# Fitting an antibody to a Bradyrhizobium receiver domain

A leucine on a helix of the target offers an antibody two kinds of grip: a nonpolar side chain to pack against and a backbone open to hydrogen bonding. The target is a response regulator receiver domain-containing protein from Bradyrhizobium, and the binder is an antibody Fv.

Target sequence: MSQDPFIACIDDDKSVRDAIEGFLKAFGFAVQAFSSAEDFMQSGRLNQTSCLIADVKLPGMSGIQLQQRLTASGQRVPTIFITAFSDPHRRAQALGAGAICFLEKPITKDDLLNCIQLALEQRREGGSS

Starting design: VH: QVQLVQSGAEVKKPGASVKVSCKASGYTFTAYNIHWVRQAPGQGLEWVGWIYPYTGDTFYAQKFRGRVTMTRDTSISTAYMELSRLRSDDTAVYYCARGQGPGYGPRFLYWGRGTLVTVSS VL: QAVLTQPPSVSGAPGQRVTISCTGSSSFDEEDFYVHWYQQLPGTAPKLLIYGNDYRPSGVPDRFSGSKSGTSASLAITGLQAEDEADYYCQSLDDDNMVVVFGGGTQLTVL

The predicted pose of the binder on its target:
């Protein structure tokens, strides 16, 4: 397992994937972008992922459904949601389930970095519990 | 090391308001929800709601909407719960409890000692 | 309107095994049903004993265990000791309404 934190990004929009991946790589993060929740689940990277950035609306399994599935399987992946549409119900659902952030597109670089920092701090504190 | 230190007991008249504080230490305050749970004398645990200190987002149980307000001050790592228009059946011990990170839904490993709020005429 | 139902009381002799049930109303989905258990000694805050149906936090003796079948959960206590005399609560999430739900509590008496 790498000692560097690994960030996964899931968005079905290639330009969004490329922008987030490029930005995070430029800041020195290990990052891989995925076009679907299913691709991420099949990647073998779940246990290595220190922070998940996921679009709420995805074809197939949504970002919220992915969070629920990871939660059901006991996976402890701090999650940042991004969305084109703010929905108070989905926001409360995500934050109540322990999501780090729920960000509306367009995402500012500062907001994303702050959320990632918070996710990595939670990951570090969560140890073997 | 994780601690949640609550404010002291309160005695209030019906119709008044009470504000209970919960000061957190030993962890990243902004990274976890703070839940409030109350327990009337001789009764079970009743969930009131949560606040997410990073954003200030709140979510309240239906029974308390319109009477409860949860706030926080991140500069002093403190969460607050204010309950207004108090009634005698609001007499309870009010606990703050820290939520956990993802996995298995909300659960509470760390609790404050509780704050007794007595509402009497 | 999700509800977790517990027996009001159970009892056992020292050294015996007792179980405490926690039954979810029909609104719970068994695929997303996770139960946490708390012990509450008189005059103290609840203490987490079991989370995620069957995991023990550090420091909880292995004579406490949890299990789940469908939307029913069970806390088992073996080798019953006098200090186990307490109230026990189960807790889950009503995911549809995003509400934390506690069971009504079970008073355990050690005879």
């Amino acid at each position: 397992m790498s000692q560097d934190p690994f960030i996964a990004c899931i968005d079905d929009d290639k330009s969004v994937r490329d922008a987030i991946e490029g930005f995070l790589k430029a800041f020195g993060f290990a990052v891989q972008a995925f076009s679907s929740a299913e691709d991420f689940m099949q990647s073998g990277r779940l246990n290595q992922t220190s922070c998940l950035i996921a679009d709420v609306k995805l074809p197939g399994m949504s970002g919220i459904q992915l969070q629920q599935r990871l939660t059901a399987s006991g996976q402890r992946v701090p999650t940042i949601f991004i969305t084109a549409f703010s929905d108070p119900h989905r926001r409360a659902q995500a934050l109540g389930a322990g999501a780090i952030c729920f960000l509306e597109k367009p995402i500012t670089k500062d907001d994303l970095l702050n959320c990632i920092q918070l996710a990595l701090e939670q990951r570090r504190e969560g140890g073997s519990s | 090391q994780v601690q949640l230190v609550q404010s002291g007991a309160e005695v209030k008249k019906p119709g008044a308001s009470v504000k209970v504080s919960c000061k957190a230490s030993g962890y990243t305050f902004t990274a976890y929800n703070i839940h409030w749970v109350r327990q009337a004398p001789g009764q079970g645990l009743e969930w009131v709601g949560w606040i997410y200190p990073y954003t200030g987002d709140t979510f309240y149980a239906q029974k308390f909407r319109g009477r409860v307000t949860m706030t926080r001050d991140t500069s002093i790592s403190t969460a607050y719960m204010e309950l207004s228009r108090l009634r005698s059946d609001d007499t309870a011990v009010y606990y703050c409890a820290r939520g956990q990170g993802p996995g298995y839904g909300p659960r509470f490993l760390y609790w404050g000692r509780g704050t007794l709020v007595t509402v009497s005429s | 309107q999700a509800v977790l139902t517990q027996p009001p009381s159970v009892s056992g002799a020292p050294g015996q095994r007792v179980t405490i049930s926690c039954t979810g109303s029909s609104s719970f989905d068994e695929e997303d049903f996770y139960v946490h258990w708390y012990q509450q000694l008189p005059g103290t805050a609840p203490k987490l004993l079991i989370y995620g149906n069957d995991y023990r936090p550090s420091g909880v003796p292995d004579r406490f265990s949890g299990s789940k079948s469908g939307t029913s959960a069970s806390l088992a206590i073996t080798g019953l000791q006098a200090e186990d005399e307490a109230d026990y609560y189960c807790q889950s999430l009503d995911d549809d309404n995003m509400v934390v739900v506690f069971g009504g509590g079970t008073q355990l008496t050690v005879l």

Every structure and outcome here is computed, and none is measured in the lab. Antibody residues are marked HC (heavy chain) or LC (light chain) and numbered sequentially along each chain. Unmarked residues, such as that leucine, Leu95, belong to the target. Each trial modifies the current lead, initially the starting design.

## Trial 1

Problem: HC Pro102 in CDR-H3 rests against Arg76 and Val77, while LC Asp95 in CDR-L3 hydrogen-bonds to Gln68. What do HC Pro102Phe and LC Asp95Tyr do?

Solution: The prediction is about level, so the starting design stays. The phenylalanine reaches a different patch, including Thr79, Phe81 and Ala97, and the tyrosine makes a backbone hydrogen bond to Gln93. These contacts may simply offset those given up.

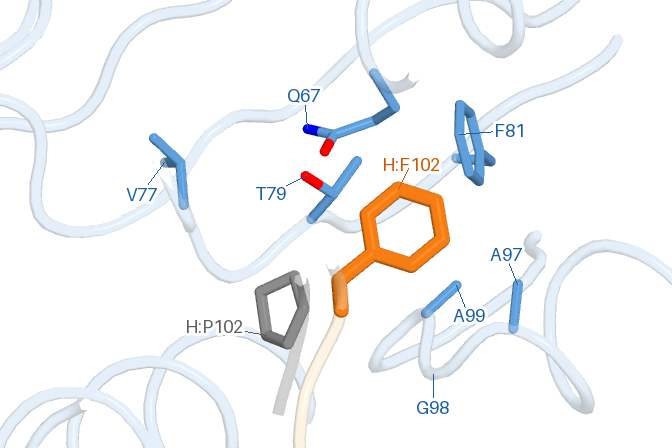
HC Pro102Phe is shown near Val77, Phe81 and Ala97, with the old side chain gray, the new one orange and target residues blue. Each close-up shows one of several predicted models, with close polar atoms joined by dashes; some don't hold up in repeat predictions, and the text doesn't count them.

## Trial 2

Problem: In CDR-H3, HC Tyr104 lies against Gly74 and bonds backbone to backbone with Thr71, while HC Pro106 grazes Gly96. How do HC Tyr104Asn and HC Pro106Leu fare?

Solution: They roughly tie with the current lead in silico and are not kept. The asparagine only brushes Thr71, and the leucine stays marginal at Gly96. The tyrosine's contacts appear dispensable in this pairing.

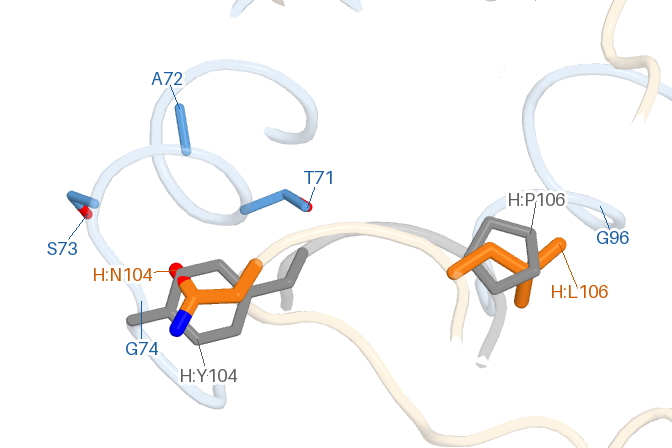
HC Tyr104Asn and HC Pro106Leu are shown with Thr71, Gly74 and Gly96.

## Trial 3

Problem: In CDR-H2, HC Tyr52 packs against Leu95 and Ile100 and hydrogen-bonds to the Ile100 backbone. HC Tyr54 covers Cys101 and Leu118. What follows from HC Tyr52Ala with HC Tyr54Phe?

Solution: The pair is predicted to destabilize the complex greatly and is dropped. The phenylalanine retains both partners and adds Cys115, but the alanine makes no lasting contact. Losing the ring and hydroxyl of HC Tyr52 is the likelier cause, though neither substitution is tested alone.

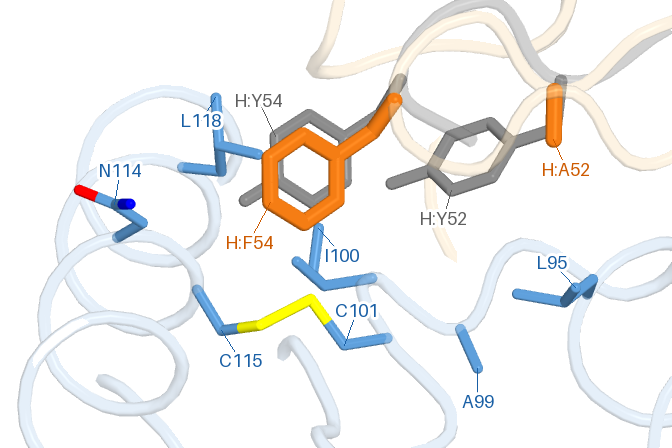
HC Tyr52Ala and HC Tyr54Phe are shown with Leu95, Ile100, Cys101 and Leu118.

## Trial 4

Problem: HC Tyr32 in CDR-H1 leans on Gln122 and hydrogen-bonds to Glu125. What happens with HC Tyr32Ala?

Solution: It comes out far behind in the prediction and is set aside. The modelled pose is too uncertain to read new contacts from. A methyl group can replace neither ring nor hydroxyl, which suggests that the tyrosine anchors the loop to this helix.

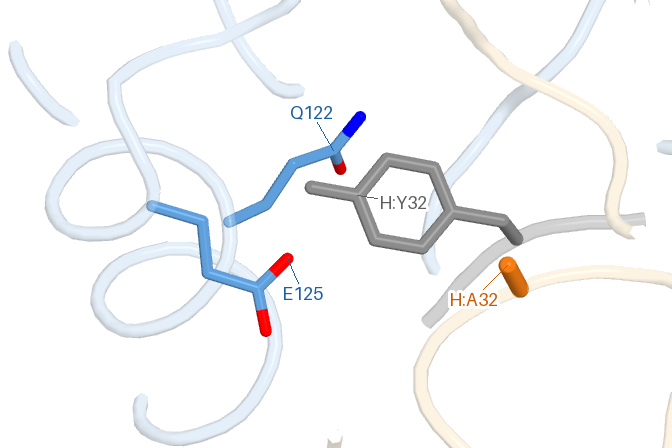
HC Tyr32Ala is shown with Gln122 and Glu125.

## Trial 5

Problem: HC Gly99 in CDR-H3 has no consistent contact with the target. What does HC Gly99Gln change?

Solution: It is predicted to stabilize the complex, and this variant becomes the current lead. The glutamine hydrogen-bonds to the Gly96 backbone, plausibly because its amide can reach a main chain that no side chain shields. Nearby, HC Arg98 forms a salt bridge with Glu125, while HC Thr28 loses its bonds to that residue.

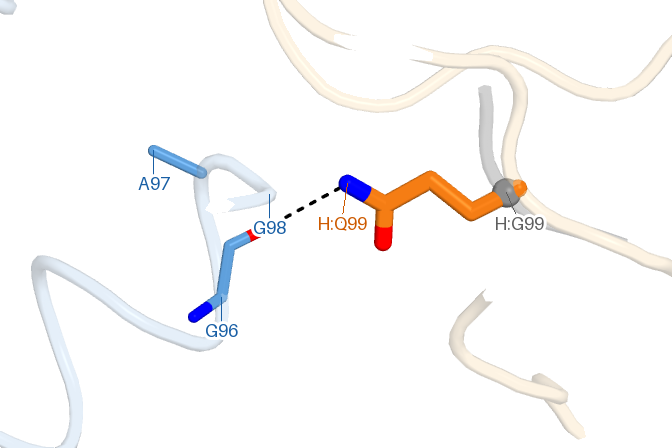
HC Gly99Gln is shown with Gly96, Ala97 and Gly98.

## Trial 6

Problem: HC Thr30 in CDR-H1 just reaches Leu118, and LC Leu93 in CDR-L3 has no regular partner on the target. Where do HC Thr30Leu and LC Leu93Tyr leave the design?

Solution: It outperforms the current lead in silico, and both substitutions carry forward. The new leucine packs against Leu118, a natural nonpolar match, and the tyrosine skims Gln93, Gly96 and Ala97. HC Pro102 also gains packing against Val77 and Pro78. Either substitution could be responsible.

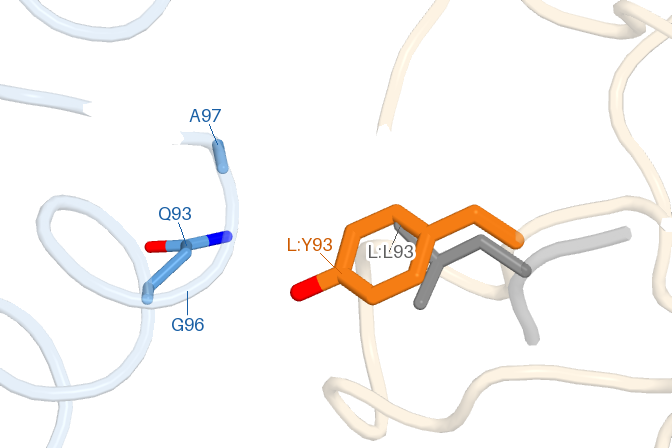
LC Leu93Tyr is shown with Gln93, Gly96 and Ala97.

## Trial 7

Problem: HC Gly103 in CDR-H3 lightly touches Thr71 and Gln75, and LC Pro57 in CDR-L2 grazes Ser129. What is the effect of HC Gly103Tyr plus LC Pro57Glu?

Solution: This variant is expected to be a much weaker binder, so the current lead stands. The tyrosine lies along Gly74, Gln75 and Arg76, the glutamate finds no steady partner, and HC Pro102 leaves Arg76. The ring may gain its contacts at the expense of the loop's preferred shape.

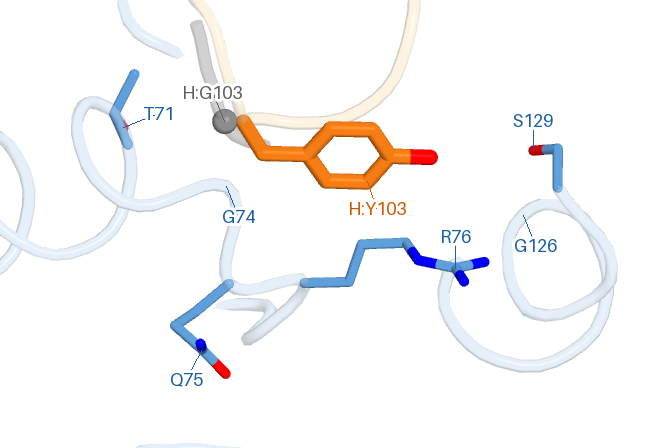
HC Gly103Tyr is shown with Gly74, Gln75 and Arg76.

## Trial 8

Problem: HC Leu30 sits against Leu118. HC Asp57 in CDR-H2 forms a salt bridge with Arg91 and touches Leu95. How do HC Leu30Ile and HC Asp57Leu compare?

Solution: They underperform in silico and are discarded. The isoleucine still meets Leu118, while HC Leu57 lies against Arg91 without answering its charge. The missing salt bridge is a reasonable suspect.

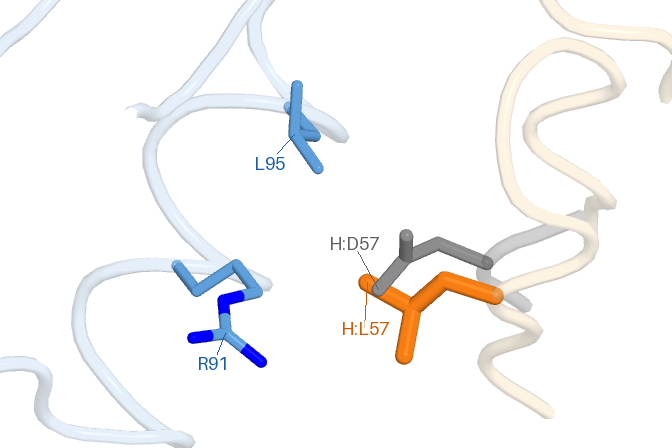
HC Asp57Leu is shown with Arg91 and Leu95.

## Trial 9

Problem: Starting from those same contacts with Leu118, Arg91 and Leu95, what about HC Leu30Phe and HC Asp57Ser?

Solution: The prediction puts this pair far behind, and neither is kept. The phenylalanine scarcely meets Leu118, and the serine offers Arg91 only a neutral hydrogen bond. Poorer packing and lost charge pairing may both contribute.

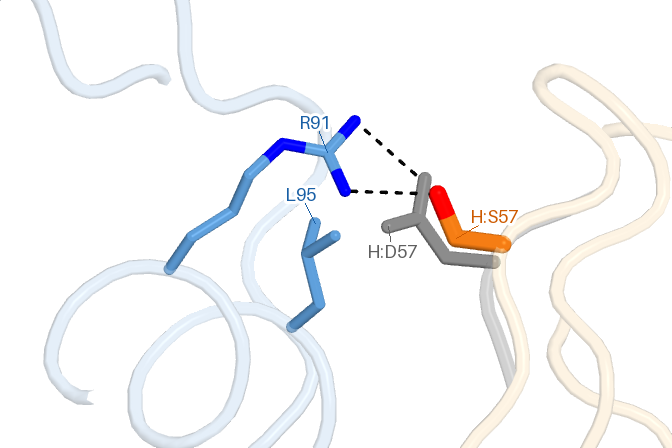
HC Asp57Ser is shown with Arg91 and Leu95.

## Trial 10

Problem: In CDR-H3, HC Gly101 brushes Gln122, and HC Gly103 brushes Thr71 and Gln75. How does the design respond to HC Gly101Tyr and HC Gly103Ile?

Solution: Predicted binding is about unchanged, and the current lead remains. The tyrosine contacts Arg76 and Gln122 and bonds to the Val77 backbone, while the isoleucine spans Gly74 to Arg76. HC Pro102 loses its packing against Arg76, Val77 and Pro78, so gains and losses may cancel.

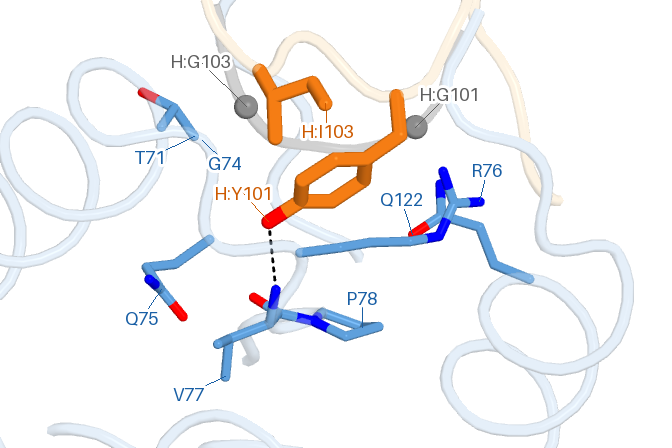
HC Gly101Tyr and HC Gly103Ile are shown with Gly74, Arg76, Val77 and Gln122.

## Trial 11

Problem: HC Gly103 sits at the fringe of Thr71 and Gln75, and LC Asp95 hydrogen-bonds to Gln68 and Gln93. What do HC Gly103Tyr and LC Asp95Asn do together?

Solution: They are predicted to destabilize the complex severely and are dropped. The tyrosine meets Gly74 and bonds to Arg76, the asparagine hardly reaches either glutamine, and HC Pro102 again loses its packing. Both variants with HC Tyr103 fall far behind, which casts suspicion on it. Yet trial 10 tolerates the same loss of proline packing, so that loss alone is no explanation.

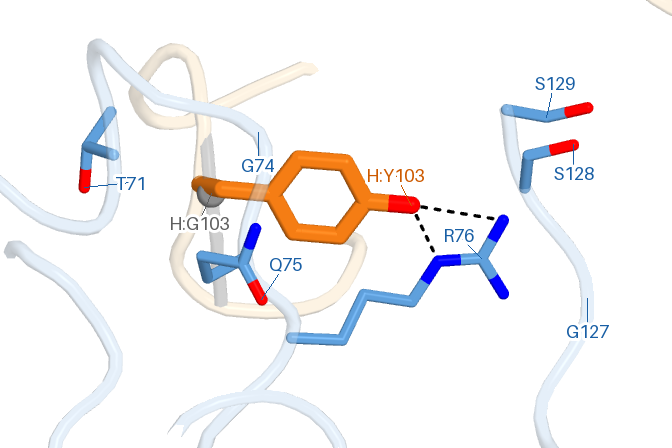
HC Gly103Tyr is shown with Thr71, Gly74 and Arg76.

## Trial 12

Problem: At the base of CDR-H3, HC Arg98 pairs with Glu125 and HC Leu109 grazes Ser129. What comes of HC Arg98Gln with HC Leu109Arg?

Solution: The computed result is a near tie, and the current lead is retained. The glutamine has no stable contact, while the new arginine bonds to the Ser129 backbone. HC Thr28 recovers its hydrogen bonds to Glu125, perhaps making up for the salt bridge.

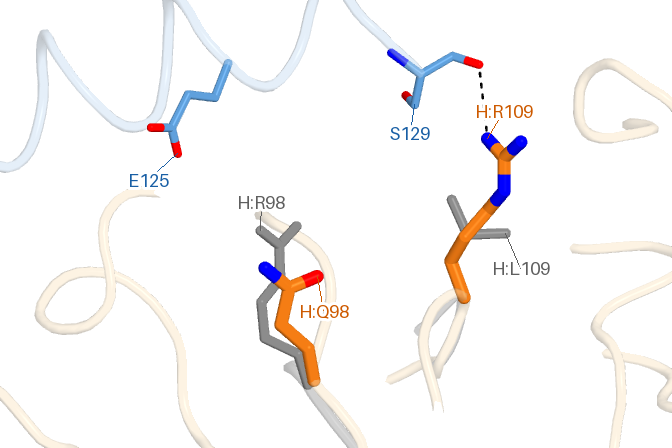
HC Arg98Gln and HC Leu109Arg are shown with Glu125 and Ser129.

## Trial 13

Problem: LC Asp95 hydrogen-bonds to Gln68 and Gln93. What does LC Asp95Tyr do by itself?

Solution: It makes little difference in silico and is not adopted. The ring rests against Gln68 without those hydrogen bonds, suggesting that this position does not require a negative charge.

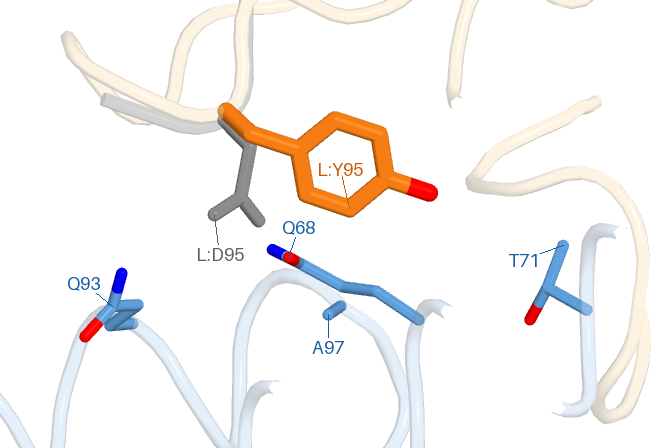
LC Asp95Tyr is shown with Gln68 and Gln93.

## Trial 14

Problem: In CDR-L1, LC Asp32 just reaches Gln68. LC Tyr34 covers Thr71 and Ala72 and bonds to the Ala72 backbone. How do LC Asp32Leu and LC Tyr34Val fare?

Solution: The variant is expected to be a stronger binder and becomes the current lead. The leucine packs against Gln68 and Ala72, the valine against Ala72, and LC Tyr93 settles onto Ala97. Aliphatic side chains may suit this helix face well enough to outweigh the lost hydrogen bond, though their separate effects are unknown.

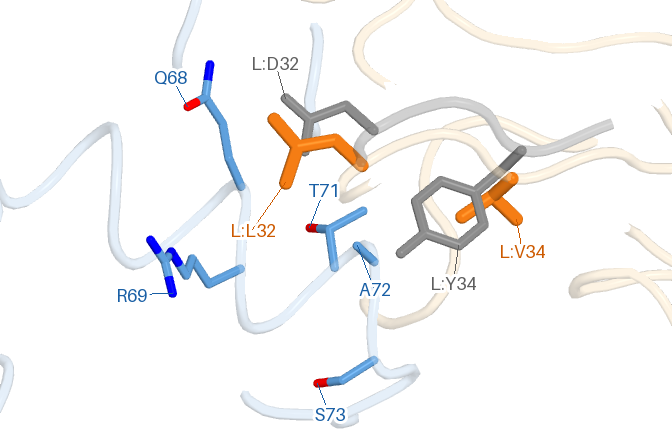
LC Asp32Leu and LC Tyr34Val are shown with Gln68, Thr71 and Ala72.

## Trial 15

Problem: HC Asp57 pairs with Arg91 and touches Leu95, while HC Gln99 bonds to the Gly96 backbone. What results from HC Asp57Ser and HC Gln99Ile?

Solution: The variant underperforms by a wide margin in silico and is set aside. The serine keeps only a hydrogen bond to Arg91, and the isoleucine makes no persistent contact. Both losses probably matter, consistent with trials 5, 8 and 9.

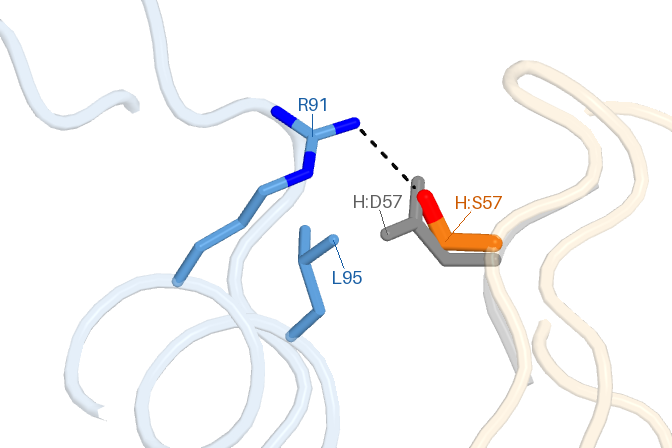
HC Asp57Ser is shown beside Arg91 and Leu95.

## Trial 16

Problem: HC Asn33 in CDR-H1 bonds to the Leu95 backbone, and HC Thr55 in CDR-H2 skims Arg91 and Leu95. What do HC Asn33Gln and HC Thr55Ser change?

Solution: The prediction hardly moves, so the current lead stays. The longer amide preserves the Leu95 bond, and the serine remains peripheral. HC Gln99 loses its bond to the Gly96 backbone as LC Tyr93 gains one, possibly an even exchange.

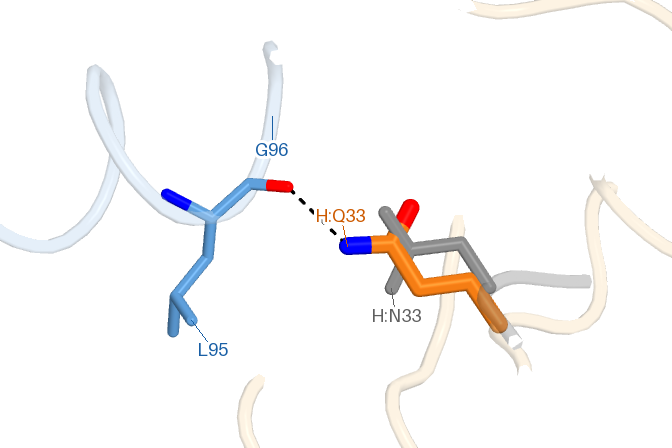
HC Asn33Gln is shown with Leu95 and Gly96.

## What the target wants

The best design overall comes from trial 14 and carries HC Thr30Leu, HC Gly99Gln, LC Asp32Leu, LC Tyr34Val and LC Leu93Tyr. It comes out far ahead of the start in the prediction, with a confidently modelled interface.

Final design: VH: QVQLVQSGAEVKKPGASVKVSCKASGYTFLAYNIHWVRQAPGQGLEWVGWIYPYTGDTFYAQKFRGRVTMTRDTSISTAYMELSRLRSDDTAVYYCARQQGPGYGPRFLYWGRGTLVTVSS VL: QAVLTQPPSVSGAPGQRVTISCTGSSSFDEELFVVHWYQQLPGTAPKLLIYGNDYRPSGVPDRFSGSKSGTSASLAITGLQAEDEADYYCQSYDDDNMVVVFGGGTQLTVL

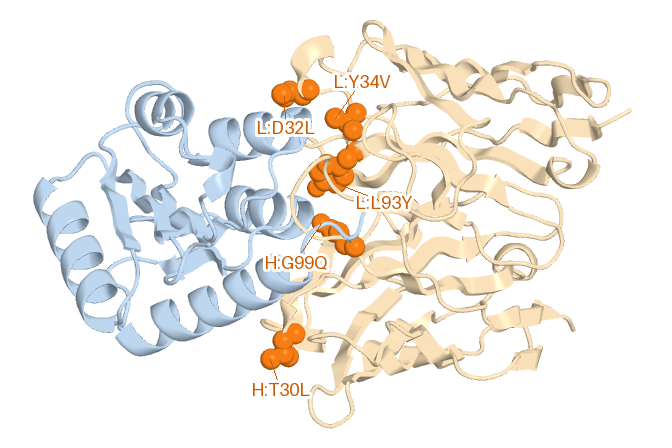
The final complex is shown with the target pale blue, the binder pale orange and side chains that differ from the start as orange spheres.

The predictions favor aromatic anchors that also hydrogen-bond: HC Tyr32 at Gln122 and Glu125, and probably HC Tyr52 at Leu95 and Ile100. HC Trp50 and HC Tyr54 add packing nearby. Amides suit the accessible target backbone, with HC Asn33 at Leu95 and HC Gln99 at Gly96. Paired substitutions point to a negative charge at HC Asp57 opposite Arg91, HC Leu30 against Leu118 together with LC Tyr93 near Ala97, and aliphatic LC Leu32 and LC Val34 around Ala72.

The predictions disfavor variants that trim either anchor tyrosine to alanine, neutralize HC Asp57 or put tyrosine in place of HC Gly103. LC Asp95 and HC Arg98 appear more negotiable, and extra bulk at the tip of CDR-H3 brings new contacts without a predicted gain.